# Minibinder substitutions at the β-sheet face of chromophore lyase CpcS/CpeS

The binder covers a β-sheet surface of the chromophore lyase CpcS/CpeS, where histidines and small polar residues lie among aliphatic, aromatic and charged side chains. It is an 89-residue minibinder that meets this surface with four strands and nearby loops.

Target sequence: MPLLPLERRGVSEPPGDPPVNQRLPLDSHLRRWFARNLGLWRSQRQYLFPTDEVLYLDMMIRVEIFAESQVGQPRYRFTWWPERETDFFERQPRYRREGVMEATLMGHQLQRERAYLEDMPVRTSIRQVDEHEVVFESHYADWHVLEHTRLIDQDRYRSRAIYSWERGELAIVEHHHETRMEDASAPIPA

Starting binder sequence: MKLKFIHILNFDPSLSKELDELEKEIKSKKYKLGNDEDSDDVKLLKKLVKKVDKDAKLIGALFVDEPPVAFVSFASKNFIVYLYFKEEN

Predicted starting complex, target first:
């Protein structure tokens, strides 16, 4: 699965995030927004790729808070797996069929263990638009990724729209409609 | 279906007023949308967006039945317009 088509041995690392001072330990509005995302989601997705290829994917996502740093920075765990059988990952091998990712909220940045399009850590900038919606922005490798995520109807639904530019050209468009589920008895990955 | 929210990502500051007017015009209309991207309302939305940039294209449309929701997005070199519609209960 070539989720890492640009992984090159001995090649310099991608450019780092912009310089940031040790960040504010807590933004209460943003922390509250992240807390509203905890739980189990069914994610119905559409991906549009450069060759006008459109693919559909149904995933499950579990979001948990699992720790805090000594300065009160929340640490989240995101776990995902397919809801149903799919050939999506054969068609698009860069994506991982299932997995777990940890992230730390540091002020207005999310330090993520793994980026969406490359298997590498990424620091994602966050701008909160209103009490329901945030915009995530990441730059890594040749990618610039922008994500609008909005909670809807008392957090029963979540809308995610993700736009990915590769070397300045819009390459991937994703629409995710997510529905909050009761906690299923699905195994929690280690 | 009702328009629940609209996002406009503007990469060209000179289009700010036109995109603000586009947003207002989109919000002022009522939509049925149906269940596919060939509906009259999607064609109307495409026409409205093309007033701002004739090179804008429909780049995505997702229709879900339970509950009924629709995503529609358009893009050009200069902006992205993303629309979310939901059936009211």
């Amino acid at each position: 699965m070539p989720l890492l088509p640009l992984e090159r041995r001995g090649v310099s690392e991608p450019p780092g995030d912009p310089p940031v001072n040790q960040r504010l330990p807590l933004d209460s509005h943003l922390r509250r927004w992240f807390a509203r995302n905890l739980g189990l989601w069914r994610s119905q997705r559409q991906y549009l790729f450069p060759t006008d290829e459109v693919l559909y994917l149904d995933m499950m996502i579990r979001v948990e808070i699992f720790a805090e740093s000594q300065v009160g920075q929340p640490r989240y765990r995101f776990t995902w797996w397919p809801e149903r059988e799919t050939d999506f990952f054969e068609r698009q091998p860069r994506y991982r069929r299932e997995g777990v990712m940890e992230a730390t909220l540091m002020g207005h940045q999310l330090q993520r263990e793994r980026a969406y399009l490359e298997d590498m850590p990424v620091r994602t900038s966050i701008r909160q638009v209103d009490e329901h919606e945030v915009v995530f922005e990441s730059h890594y490798a040749d990618w610039h990724v922008l994500e609008h995520t909005r909670l809807i109807d008392q957090d029963r639904y979540r809308s995610r729209a993700i736009y990915s530019w590769e070397r300045g050209e819009l390459a991937i468009v994703e629409h995710h409609h997510e529905t909050r589920m009761e906690d299923a008895s699905a195994p929690i990955p280690a | 279906m009702k328009l629940k929210f609209i996002h406009i990502l503007n990469f060209d500051p000179s289009l700010s007023k036109e995109l603000d007017e586009l947003e207002k015009e989109i919000k002022s209309k009522k939509y049925k949308l149906g269940n596919d991207e060939d509906s009259d309302d999607v064609k109307l939305l495409k026409k409205l967006v093309k007033k701002v940039d004739k090179d804008a294209k429909l780049i995505g449309a997702l229709f879900v039945d339970e509950p009924p929701v629709a995503f529609v997005s358009f893009a050009s070199k200069n902006f992205i317009v993303y629309l979310y519609f939901k059936e009211e209960n």

All structures and binding outcomes described here are computed predictions, not measurements. Every substitution is made in the binder. Each variant is built on and compared with the reference, the best design so far, which is initially the starting sequence.

## Side chains across the central sheet

The first variant has asparagine in place of Phe71, a strand 3 residue that rests against target Ser159, His175, His176 and His177. Predicted binding comes out weaker than for the reference. No reliable bound arrangement emerges, so it is only an inference that the amide suits this site less well than the ring.

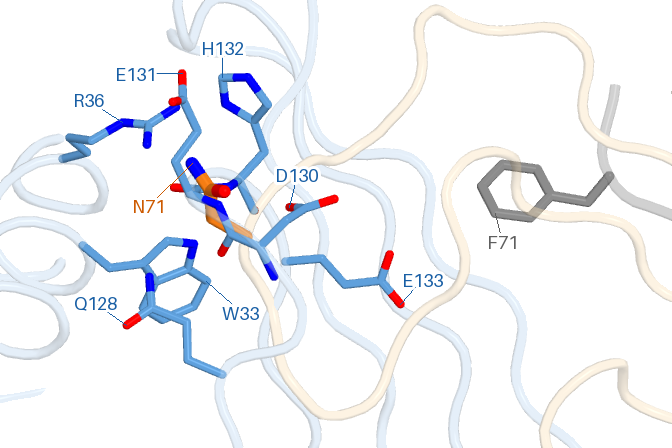
Asparagine (orange) in place of Phe71 (gray), overlaid on the earlier pose, with target residues including Trp33, Arg36 and Glu133 in blue. The close-ups each come from a single predicted structure, whose polar contacts are dashed; the discussion ignores those that don't recur across predictions.

Tryptophan in place of Phe5 alters a strand 1 contact with target Arg150, Ile152 and Ser159. The computed affinity drops. The binder's placement becomes uncertain, possibly because the rigid double ring is difficult to accommodate.

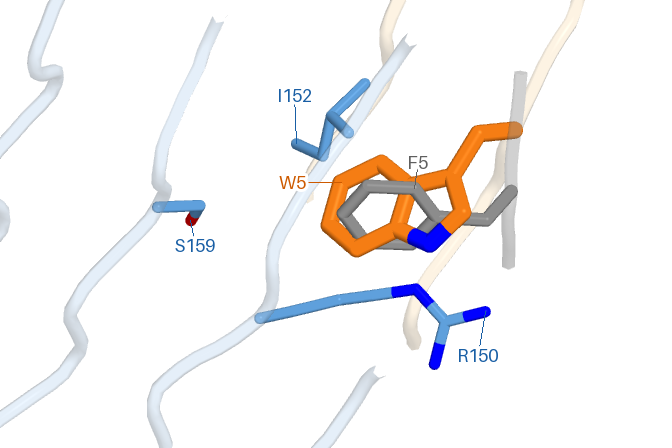
Tryptophan in place of Phe5, with target Arg150, Ile152 and Ser159.

On strand 4, serine in place of Tyr84 changes a residue lying against target Ile152 and Ser159. This variant is predicted to bind less avidly than the reference. Its contacts cannot be assigned, but serine is probably too short to cover the same surface.

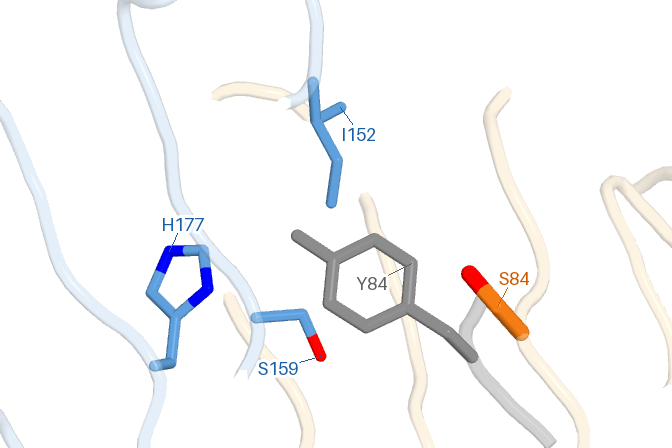
Serine in place of Tyr84, with target Ile152, Ser159 and His177.

One variant combines arginine in place of Leu9 with isoleucine in place of Leu62. Leu9 touches target Leu146, His148 and Tyr163, while Leu62 touches target Gln46, Tyr56 and His175. The modelled affinity declines. There is no dependable pose, and the effects of added charge and altered branching cannot be separated.

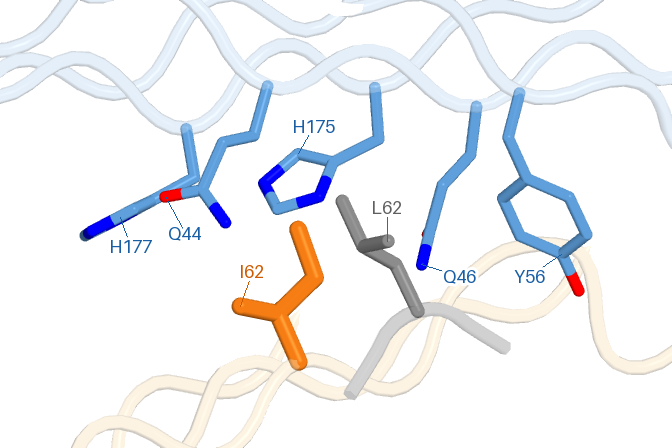
Isoleucine in place of Leu62, with target Gln46, Tyr56 and His175.

Isoleucine in place of Tyr84 again changes the contact with target Ile152 and Ser159. The variant is predicted to be a worse binder than the reference. Its placement is unresolved, though the result suggests that hydrophobicity alone does not replace tyrosine's reach, flat ring and hydroxyl.

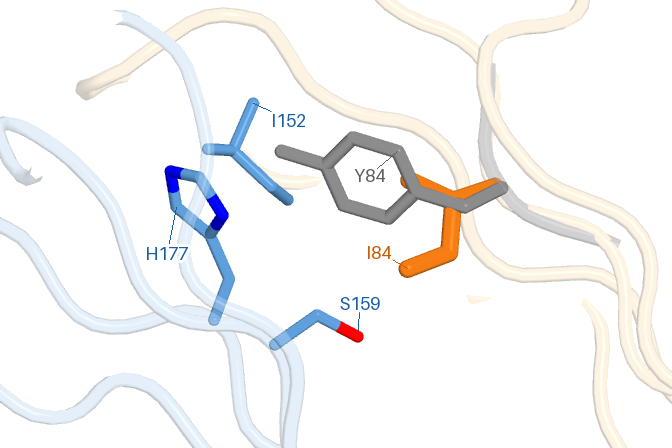
Isoleucine in place of Tyr84, overlaid on the earlier pose, with target Ile152, Ser159 and His177.

Binder Val69, on strand 3, sits against target His177. With glutamine in place of Val69, computed binding comes out weaker. The model settles on no clear complex. A compact, β-branched residue may support the strand and its contact better than a flexible amide.

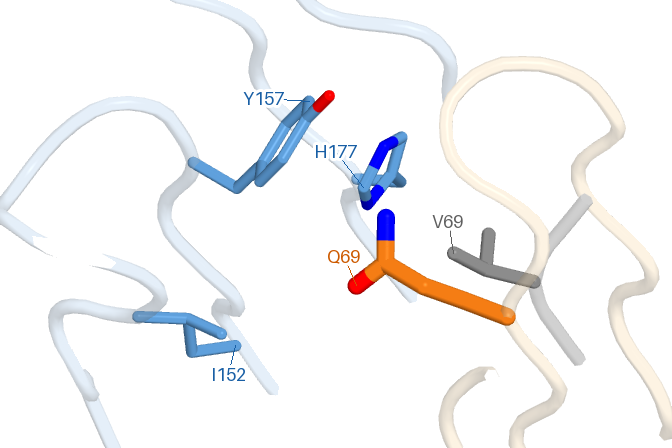
Glutamine in place of Val69, overlaid on the earlier pose, with target Ile152, Tyr157 and His177.

## Strand 1 and its neighbors on the target

Arginine in place of Phe5 replaces the ring beside target Arg150, Ile152 and Ser159. Predicted affinity is essentially level, and the starting design remains the reference. Arg5 forms a salt bridge with target Glu133 but lies against the like-charged target Arg150, and binder His7 loses its hydrogen bonds to target Glu133 and His148. These gains and costs plausibly cancel.

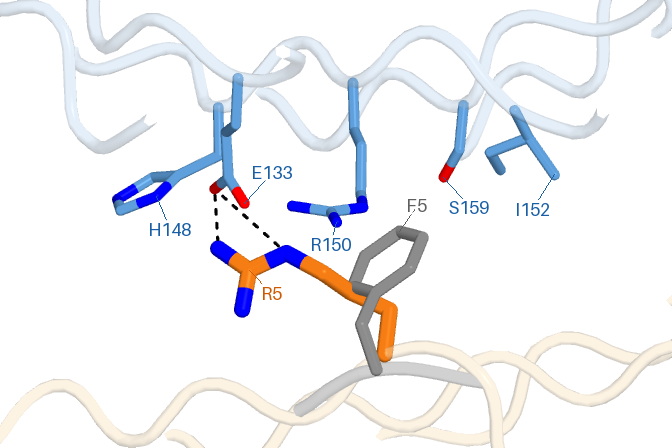
Arginine in place of Phe5, with target Glu133, His148 and Arg150.

Glutamate in place of Leu9 changes the residue touching target Leu146, His148 and Tyr163. This variant is expected to bind far more avidly and becomes the reference. Glu9 keeps the Leu146 contact and forms a salt bridge with target Arg127. Binder Tyr82 and Tyr84 also gain contacts with target His148 and His177, respectively. The likely advantage is a charge pairing that leucine cannot supply.

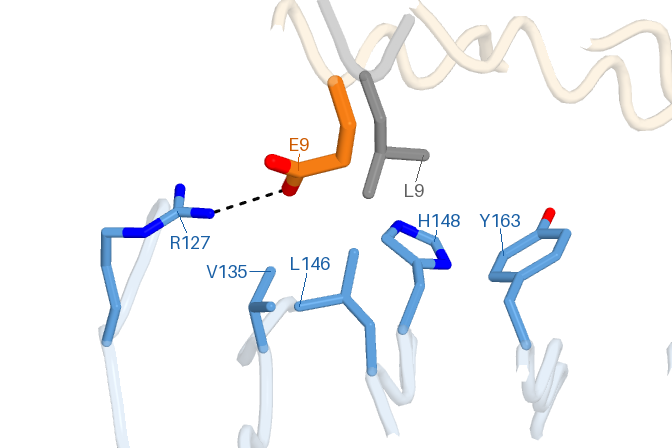
Glutamate in place of Leu9, with target Arg127, Leu146, His148 and Tyr163.

Isoleucine in place of Glu9 exchanges the residue that pairs with target Arg127 and touches target Leu146. The predicted affinity declines sharply. Ile9 contacts target Leu146 and Tyr163, but the salt bridge disappears, as does the contact of binder Ile59 with Tyr163. Nonpolar packing here apparently cannot make up for the charge.

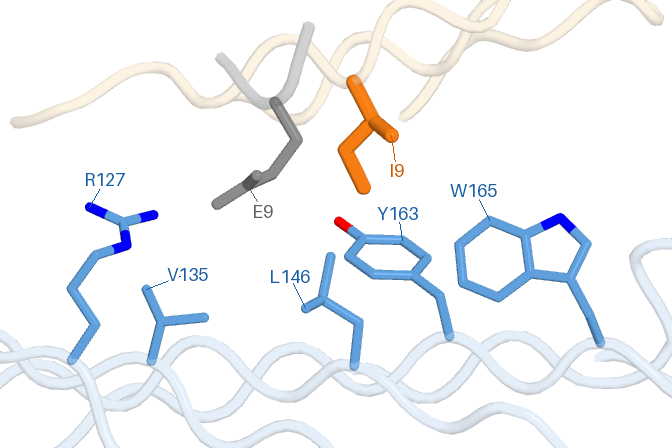
Isoleucine in place of Glu9, with target Arg127, Leu146 and Tyr163.

## Around the target's histidine-rich strand

Tyrosine in place of Ser73 changes a strand 3 residue that hydrogen-bonds to target His175. The variant is modelled as a far worse binder than the reference. No trustworthy pose results, and a reasonable inference is that the ring crowds a space suited to a small side chain.

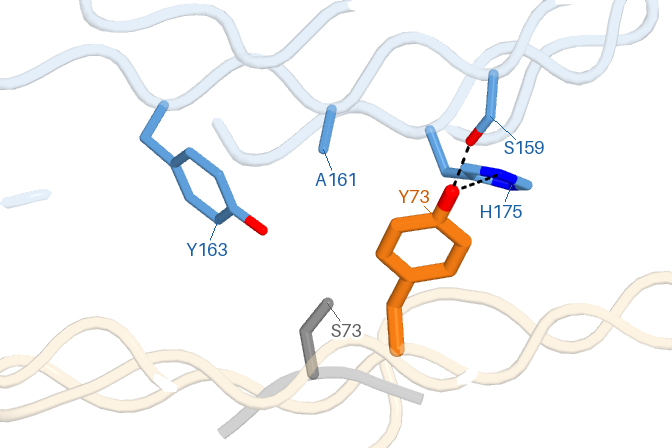
Tyrosine in place of Ser73, with target Ala161, Tyr163 and His175.

Threonine in place of Lys4 comes together with valine in place of Ile59. In the reference, Lys4 forms a salt bridge with target Asp153, and Ile59 touches target Tyr163 and Val173. Predicted binding comes out stronger, and both substitutions are carried forward. Thr4 has no persistent target contact, Val59 keeps only Val173, and binder Lys86 loses its own salt bridge to Asp153, while binder Val64 gains contact with target Gln44. These changes do not readily explain the improvement, and this comparison cannot assign it to either substitution.

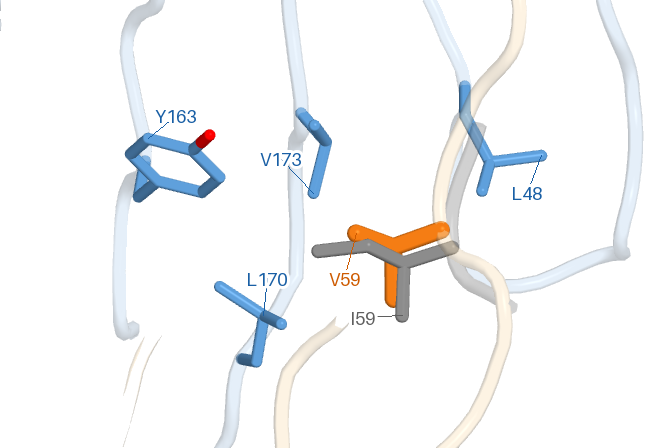
Valine in place of Ile59, with target Leu48, Tyr163, Leu170 and Val173.

Another pair is serine in place of Val64 and methionine in place of Tyr84. Val64 meets target Gln44, while Tyr84 lies against target Ile152, Ser159 and His177 and hydrogen-bonds to that histidine. Computed affinity goes down. Ser64 only grazes Gln44 and His177, and Met84 retains just Ile152. Reduced packing probably outweighs a new hydrogen bond from binder Ser73 to target Tyr163, although either substitution could be responsible.

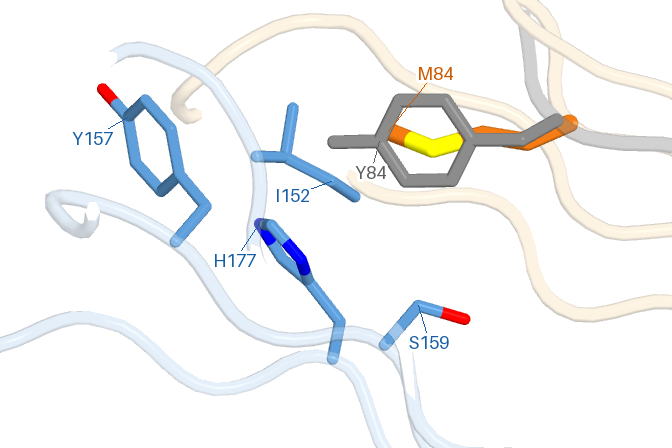
Methionine in place of Tyr84, with target Ile152, Ser159 and His177.

Methionine in place of Phe71 alters the contact with target Ser159 and His175 through His177. The variant is predicted to bind more avidly and becomes the reference. Met71 keeps the same partners, and binder Ser73 gains a hydrogen bond to target Tyr163. The flexible chain may let neighboring residues settle more favorably than the ring does.

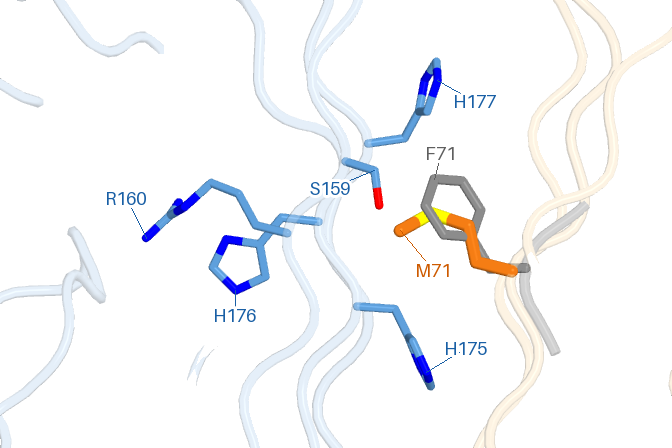
Methionine in place of Phe71, with target Ser159, His175, His176 and His177.

## Contacts along strands 1, 2 and 3

Phenylalanine in place of His7 changes a strand 1 residue that touches target His148. The modelled affinity holds steady, so the reference keeps histidine. Phe7 reaches target Val135 as well as His148, but the extra nonpolar contact seems to bring little net benefit.

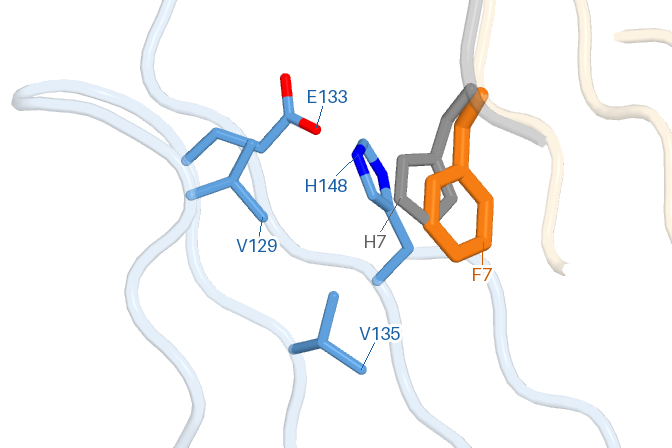
Phenylalanine in place of His7, with target Val135 and His148.

Proline in place of Glu9 is paired with glycine in place of Ala61. Glu9 engages target Arg127 and Leu146, and the Ala61 backbone hydrogen-bonds to target Gln46. This variant is predicted to be a worse binder. The Leu146 contact and backbone bond persist, but the salt bridge is gone, and binder Phe5 and Phe11 lose contact with target Ser159 and Trp165, respectively. The missing charge is a plausible cause, though both proline and glycine can also destabilize strands.

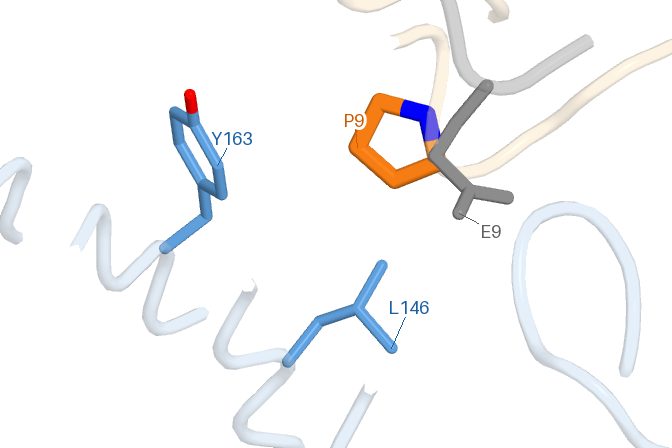
Proline in place of Glu9, with the earlier binder overlaid on the new pose beside target Leu146 and Tyr163.

Binder Thr4 makes no lasting contact with the target. With lysine in place of Thr4, predicted binding comes out about equal, and threonine stays. Binder Lys4 and Lys86 both regain salt bridges to target Asp153, which therefore appear to add little. This points to Val59 as the likelier source of the earlier paired gain, although the background now includes Met71.

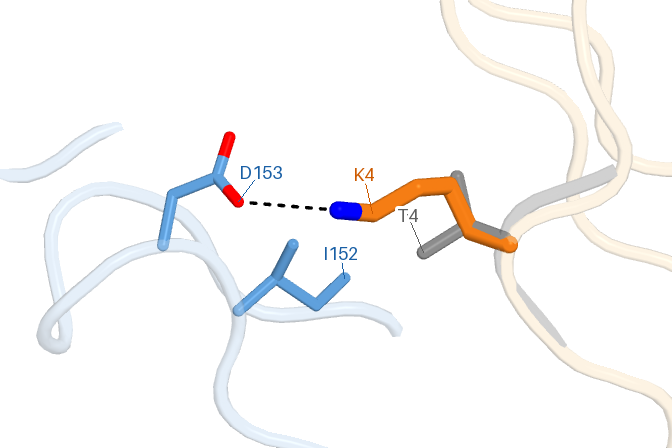
Lysine in place of Thr4, with target Ile152 and Asp153.

Threonine in place of Met71 changes the side chain spanning target Ser159 and His175 through His177. Computed affinity is about level, and methionine is retained. Thr71 trades that packing for backbone and side-chain hydrogen bonds to His175, while binder Ser73 loses its hold on target Tyr163. Well-placed polar bonds may compensate for packing here, something asparagine apparently does not achieve in the starting background.

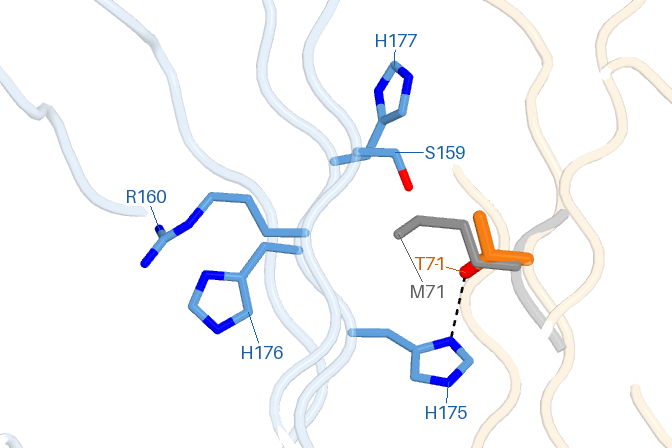
Threonine in place of Met71, with target Ser159, His175, His176 and His177.

Serine in place of Ala61 alters the strand 2 residue whose backbone bonds to target Gln46. The variant is expected to bind about as well as the reference and is not carried forward. The bond persists, presumably because it does not rely on the side chain.

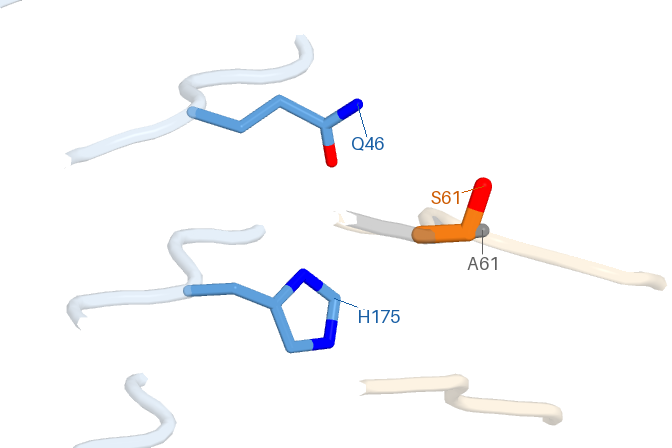
Serine in place of Ala61, with target Gln46 and His175.

## The interface as a whole

The best-ranked design has threonine in place of Lys4, glutamate in place of Leu9, valine in place of Ile59 and methionine in place of Phe71. Its interface is confidently modelled, and its predicted binding is far stronger than that of the starting design.

Its sequence: MKLTFIHIENFDPSLSKELDELEKEIKSKKYKLGNDEDSDDVKLLKKLVKKVDKDAKLVGALFVDEPPVAMVSFASKNFIVYLYFKEEN

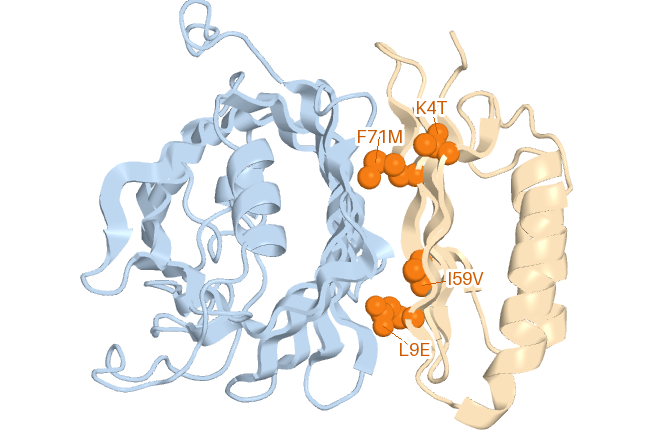
The whole final complex, with the target in pale blue, the binder in pale orange and side chains that differ from the start as orange spheres.

The predictions most clearly favor glutamate at binder position 9, within reach of target Arg127. Near the target's histidine-rich strand, they favor a small hydrogen-bonding serine at binder position 73, a compact valine at 69, tyrosine at 84 and probably valine at 59. Position 71 is served about equally by methionine's packing and threonine's hydrogen bonds. Arginine at 5, phenylalanine at 7 and serine at 61 are tolerated, and salt bridges to target Asp153 appear optional.

The predictions disfavor aliphatic residues at binder position 9, tryptophan at 5, tyrosine at 73, amide side chains at 69 or 71, and the tested nonaromatic replacements at 84. Overall, they favor a binder that fits closely over the target's histidines without crowding them and presents a negative charge to target Arg127.